# Mutations in a minibinder against a DUF262 domain-containing protein

The starting design was a helical, 64-residue minibinder that rested its first and third helices against a DUF262 domain-containing protein from Actinomycetes. All structures were computer models, and effects on binding were predicted from them, not measured.

Target sequence: MPYLPETTIAATLREVVGGDLVLPAIQREFVWRPEQVVRLFDSVMRGYPIGSFLSWKVSPETAKQFKFYGFLRRYSEFDSRHNPQLDLPPSRDVIAVLDGQQRLTSLNIGLRGSFAWKRKYTHSRFRENFPERTLYLNLAGKAPENAAGLEYDFRWLEAGLIDSMEEGERAYWLSVPTVYESSTMREL

Starting binder: MKTIKEKLEEFLSEISKITDSEELKEVVNEKFKDASDGERKIILPLAEFVHFFIIDENEKKKRR

This is the structural model for those sequences.
Amino acid sequence: MPYLPETTIAATLREVVGGDLVLPAIQREFVWRPEQVVRLFDSVMRGYPIGSFLSWKVSPETAKQFKFYGFLRRYSEFDSRHNPQLDLPPSRDVIAVLDGQQRLTSLNIGLRGSFAWKRKYTHSRFRENFPERTLYLNLAGKAPENAAGLEYDFRWLEAGLIDSMEEGERAYWLSVPTVYESSTMREL
Amino acid sequence: MKTIKEKLEEFLSEISKITDSEELKEVVNEKFKDASDGERKIILPLAEFVHFFIIDENEKKKRR
């Protein structure tokens, strides 16, 4: 079965949104930590290559024989750790990702989704202890000195924290999903 | 007065009109010439990231 050529990040994410790009069953769980997603975005901003994605085109007839999954958009340690199963096989050819699914899912979560994990010193059985966070970039300057060697100050921030900031501070925190949405949704 | 974030969001929403890297640098430098040194160190890499990695190149090229 021939492999498809490499595509741009924008084209790949458009296929994720449209449901044409899917994951085979063995690649259901998202396992990256929030810090690994930050490092991926830092690498992209620094101009480092993020690798390629290996995929194959699956006919509708072949697709009926397998289970496929979409991509996590809103990850939560509490109850959303796995890429969602697609309910019905698509009526058209689909593109199944064979390699690079963690990176692609990380891009999806950072660019158009969210990441929820448990607050320290709280009980794991309560959903409210897993606040949703979205990815922000600090516009005031590069990251402070840090053990991870990050150049850019990307952070997972709760909406409540952003809303509580003084206007002068809040003005420096750029929402990554908002930028992605405004940059790619131009038809209106 | 618009904040740096508001100016940047407006600029990024129209960034696809720019066709190459040298033009992008020139436009960013002009539009954000009053930005601090720290801000400029973020704005240009971000503009390049959005232009070259996020925006669908199909508006300029026939690729998927």

On binder helix 1, K5, L8, E9 and L12 covered target L139, A171, L174 and V179. Helix 3 laid I42, P45, L46 and F49 across a largely nonpolar surface that included target V44, M45, L137 and Y152. At its end, binder F53 and I54 met target I9, A10, L111 and Y180, and binder D56 formed a salt bridge with target R14.

Each candidate was made from and compared with the reference, the best design up to that point.

## K5A, E9D and F53Y

Predicted affinity decreased following K5A, E9D and F53Y. Binder K5 had packed against target L139, A171 and L174 and hydrogen-bonded to the backbone of R170 and W173, whereas alanine only grazed A171. Binder D9 traded target L174 for a hydrogen bond to S182, and binder Y53 reached target V44. Losing the lysine plausibly outweighed the gains, although no mutation was isolated.

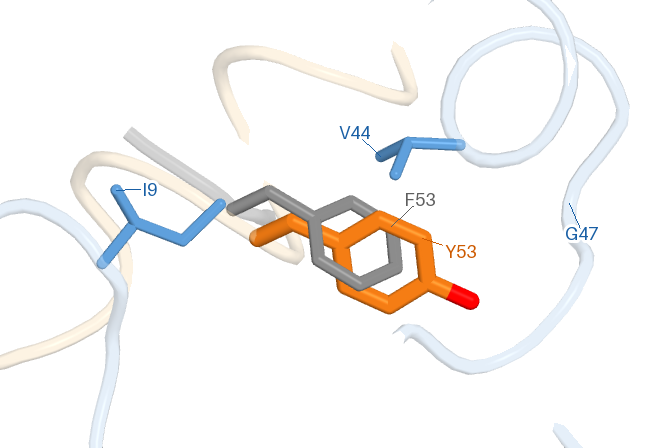
F53Y is shown near target I9, V44 and G47, with the old side chain gray, the new one orange and target residues blue. Here and below, any dashes link polar atoms that lie close in one sampled model; the description keeps to bonds found in a majority of the models.

## L12I and I55Y

Modelled binding for the L12I and I55Y candidate seemed weaker than for the reference. Binder I12 kept the contact with target V179 and added S182 and S183. Binder I55 had brushed target A10 and S183, while the tyrosine found no consistent partner. These small differences did not explain the decline.

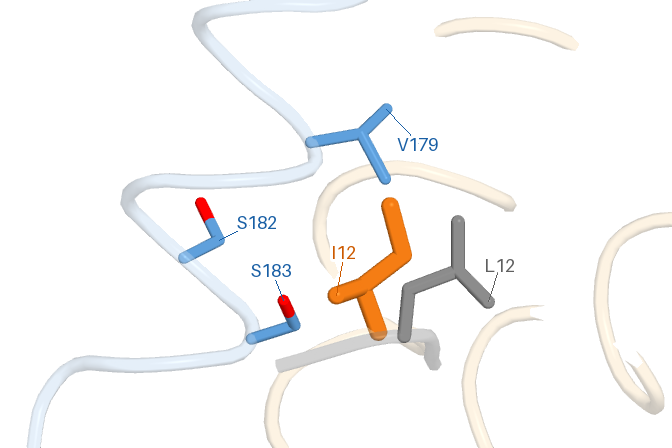
L12I is shown with target V179, S182 and S183.

## E9D and F49Y

Owing to E9D and F49Y, the complex was predicted to weaken greatly. The binder could not be placed reliably, so its new contacts were unknown. In the reference, binder E9 lay against target L174, and binder F49 against target V44 and M45. Burying a hydroxyl on that nonpolar patch may have been costly, but the shorter aspartate could also have contributed.

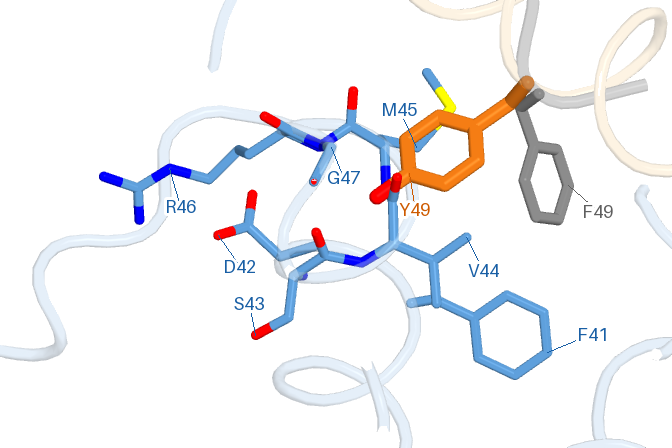
F49Y is laid onto the reference pose beside target residues F41 through G47.

## E39D and R63K

Computed affinity fell sharply following E39D and R63K. Binder E39 had both packed against and hydrogen-bonded to target Y172, whereas aspartate, one methylene shorter, made no lasting contact. The binder shifted, and helix 1 lost interactions with target R170, L174 and V179. Neither side chain at binder position 63 engaged the target, making E39D the likelier cause.

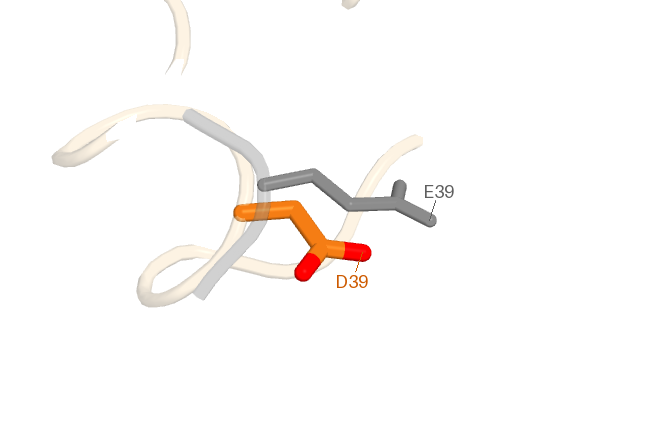
E39D is shown with the old binder laid onto the new pose and no target residue near enough to draw.

## K5R and S13K

Predicted binding for the K5R and S13K candidate appeared stronger than for the reference. Binder R5 preserved the packing against target L139, A171 and L174 and the hydrogen bond to the R170 backbone, though not that to W173. Binder K13 added contact with target S182, and binder F53 picked up target L4. The longer side chain at position 13 may have extended the footprint of helix 1, but the mutations were not separated. Both were carried forward.

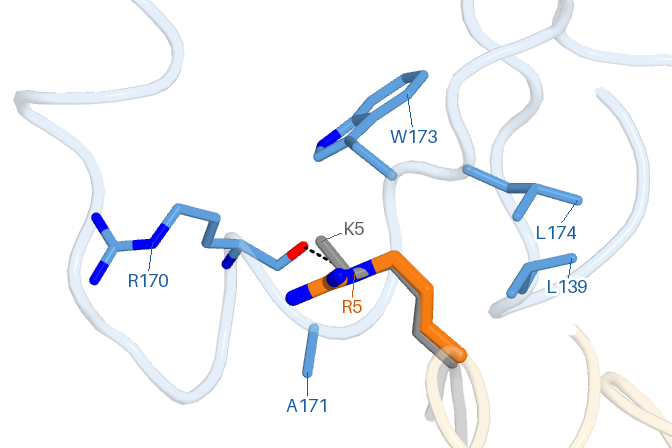
K5R is shown with target L139, R170, A171, W173 and L174.

## F53N, I54L and E57P

With F53N, I54L and E57P, the modelled complex strengthened. Binder N53 gave up the ring's contacts with target P2, Y3 and L4, but its backbone hydrogen-bonded to both I9 and A10. Binder L54 stayed against target I9 and Y180, left L111, and packed against A10 instead of bonding to its backbone. Binder P57 reached target T8, where glutamate had made no stable contact. Together they may have seated the end of helix 3 better, and all three entered the reference.

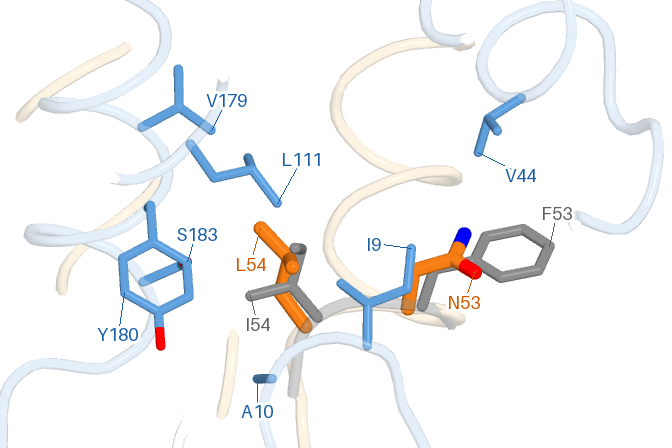
F53N and I54L are shown with target residues including I9, A10, L111 and Y180.

## K13M, E39S and N53H

Predicted affinity was maintained following K13M, E39S and N53H, and the reference was retained. Binder M13 added target M185, while binder H53 kept the backbone hydrogen bonds and added target V44. Binder S39 exchanged target Y172 for a hydrogen bond to the backbone of L139, a residue that binder R5 no longer touched. Gains and losses may have balanced.

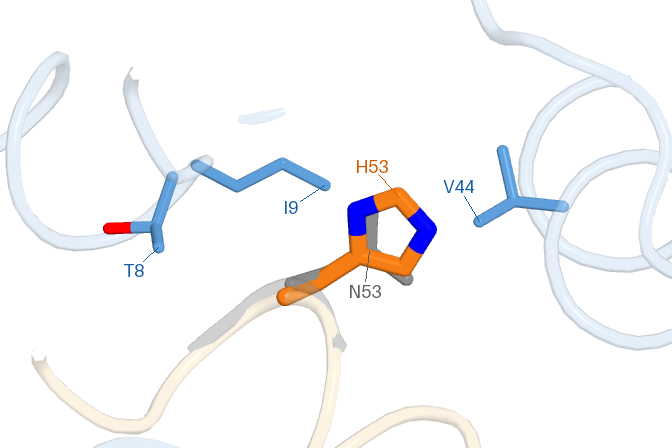
N53H is shown with target T8, I9 and V44.

## K17R and L54T

Computed binding strength for the K17R and L54T candidate seemed lower than for the reference. Binder position 17 remained off the interface. Binder L54 had fitted against target I9, A10 and Y180, but the smaller, more polar threonine met only S183. The pose moved and binder N53 lost its backbone bond to target A10, suggesting that leucine had helped hold this end in place.

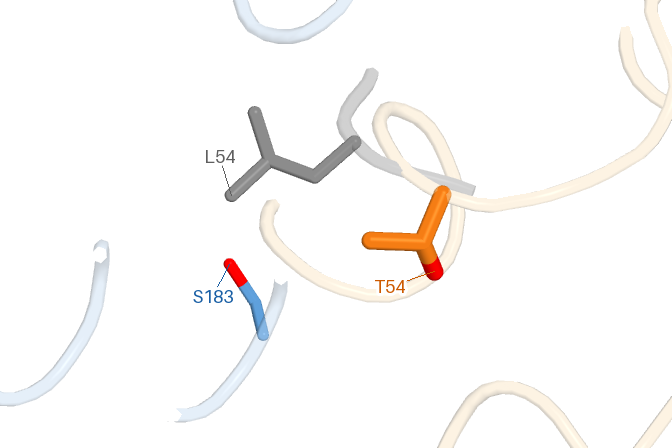
L54T is shown beside target S183, with the old binder laid onto the new pose.

## L8S and E9I

After L8S and E9I, the complex was predicted to hold as before, and neither was kept. Binder S8 only skimmed target L139, which gained binder I4 as a partner and lost binder R5. Binder I9 lay against target L174 and T178 just as glutamate had, implying that packing there might matter more than charge.

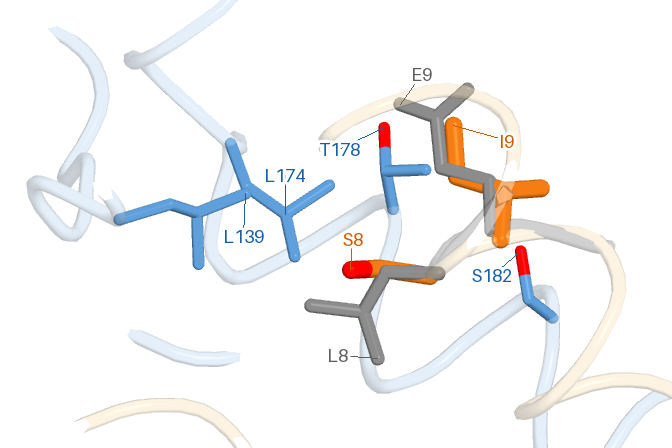
E9I and L8S are shown with target L139, L174, T178 and S182.

## R5H and L46F

Expected affinity decreased following R5H and L46F. Binder H5 hydrogen-bonded to the backbone of target A171 but lost L139 and the bond to R170. Binder F46 added target L174 and V179, while binder E9 and K13 lost their packing. The shorter histidine, or a bulky ring crowding helix 1, could have been responsible.

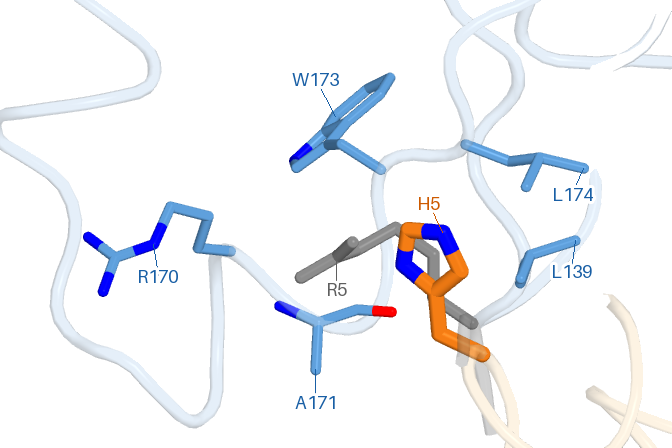
R5H is shown with target L139, R170, A171, W173 and L174.

## N29D and R63K

Predicted binding for the N29D and R63K candidate seemed level with the reference, which was left unchanged. Neither binder position engaged the target before or after mutation. This supported the inference that E39D had driven the earlier loss when paired with R63K.

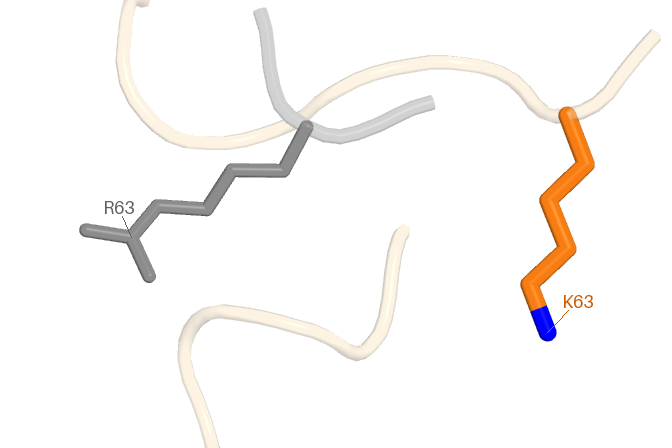
R63K is shown with the old binder laid onto the new pose and no target residue within drawing range.

## T3V, E9D and D56Y

Owing to T3V, E9D and D56Y, the modelled complex weakened. Binder Y56 spread over target A10, A11, R14 and T184 but sacrificed the salt bridge. Binder V3 left target A171, and binder D9 retained only a glancing contact with target L174. Binder I4 and R5 also lost interactions as binder M1 settled onto target L139, A171 and Y172. The added packing apparently did not offset the losses at both ends of the interface.

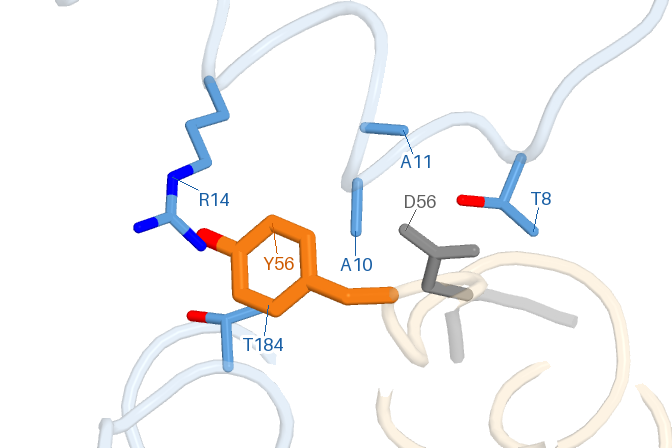
D56Y is shown with target T8, A10, A11, R14 and T184.

## E9K, K41R and L46V

Computed affinity declined following E9K, K41R and L46V. Binder V46 scarcely reached target M45 and L137, against which leucine had packed. Binder K9 lost target T178, binder R41 loosened from target K142, and binder L54 slipped off target I9 and A10. Valine may have underfilled its site, although the other mutations could have shared the cost.

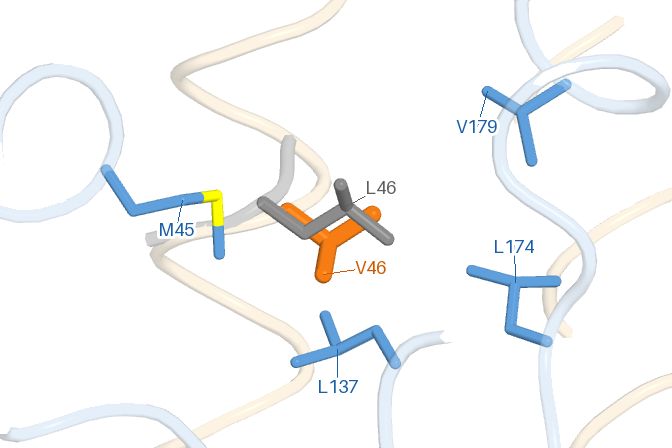
L46V is shown with target M45, L137, L174 and V179.

## L8I and K17E

Modelled binding for the L8I and K17E candidate appeared similar to that of the reference, and neither mutation was adopted. Binder I8 preserved the nonpolar contact with target L139, and binder position 17 again had no regular partner. A new salt bridge between binder E59 and target R186 brought no evident benefit.

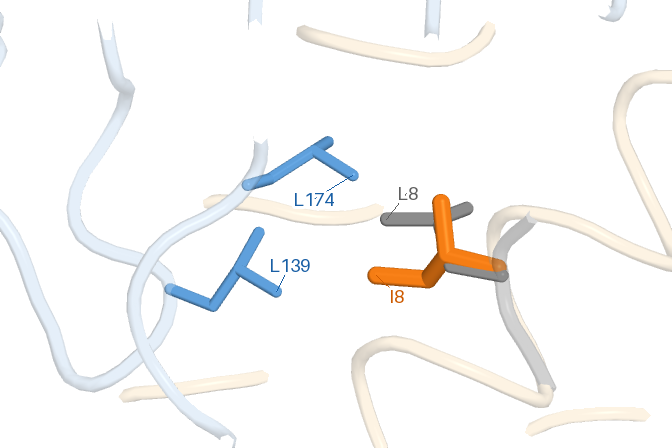
L8I is shown with target L139 and L174.

## K17I, E39D and L54F

With K17I, E39D and L54F, the complex was predicted to weaken. Binder I17 stayed clear of the target, and binder D39 lost the hydrogen bond to target Y172. Binder F54 kept target Y180 but moved from I9 and A10 to L111 and T184. The short acid or the repositioned ring could each have accounted for the result.

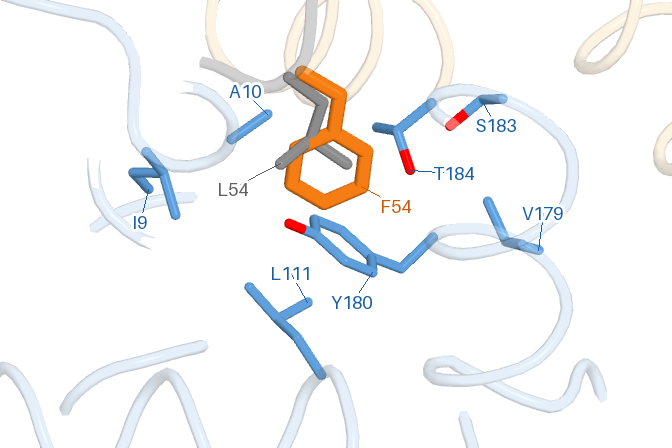
L54F is shown with target residues including I9, A10, L111, Y180 and T184.

## R5W, E39V and F49W

Predicted affinity dropped steeply following R5W, E39V and F49W. Binder W5 gained target T178 but lost L139 and the backbone bond to R170. Binder V39 touched target Y172 without a hydrogen bond, binder W49 added target L111, and binder T3 and E9 lost their packing. The combination probably suffered from trading polar interactions for poorly accommodated bulk.

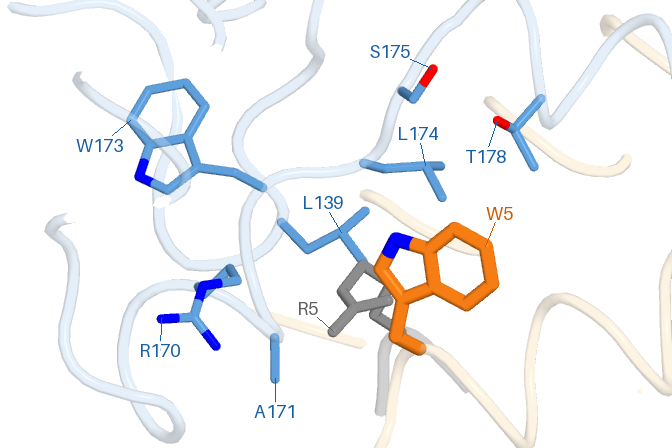
R5W is shown with target residues including L139, R170, A171, L174 and T178.

## E9R and L46K

Computed binding for the E9R and L46K candidate seemed far weaker than for the reference. No dependable placement emerged from which to read contacts. Binder E9 had lain against target L174 and T178, and binder L46 against target M45 and L137. Burying a charged lysine among those last nonpolar residues was a likely penalty, though it was not separated from E9R.

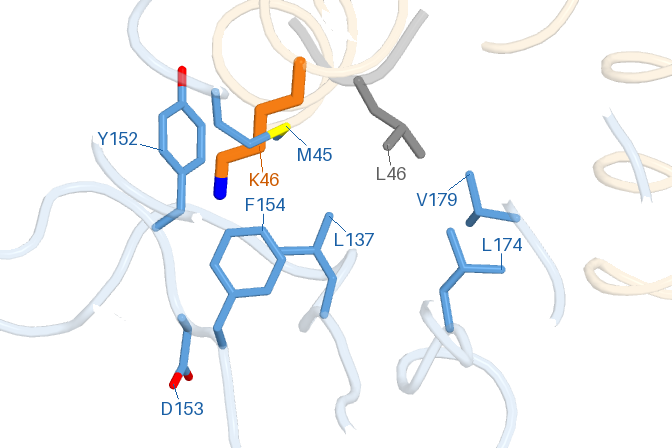
L46K is laid onto the reference pose among target residues including M45, L137, L174 and V179.

## The resulting design and the target's preferences

The best design carried K5R, S13K, F53N, I54L and E57P. It was predicted to bind far better than the starting design, and its interface was modelled with confidence.

Final binder: MKTIREKLEEFLKEISKITDSEELKEVVNEKFKDASDGERKIILPLAEFVHFNLIDPNEKKKRR

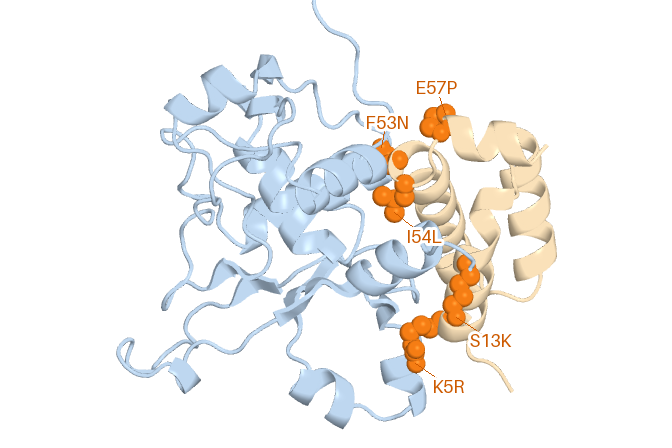
The final complex is shown with the target pale blue, the binder pale orange and the mutated side chains as orange spheres.

Because mutations always came in groups, the preferences of single positions remained inferences. The predictions favored a nonpolar center, with binder I42, P45, L46 and F49 covering target V44, M45, L137 and Y152. Around it, they favored arginine or lysine at binder position 5, long enough to pack and to bond to the target R170 backbone, and glutamate or isoleucine at position 9. Binder position 39 did best when it formed a hydrogen bond, as glutamate and serine did.

At the other end, the favored arrangement had asparagine or histidine at binder position 53, bonded through its backbone to target I9 and A10, with leucine at 54 and an aspartate at 56 paired with target R14. Binder K13 and P57 added contacts at the edges.

The changes to avoid were those found only in candidates with weaker predicted binding. These included aspartate at binder position 9 or 39, alanine or aromatic residues at 5, smaller, bulkier or charged residues at 46, tyrosine or tryptophan at 49, and threonine or phenylalanine at 54.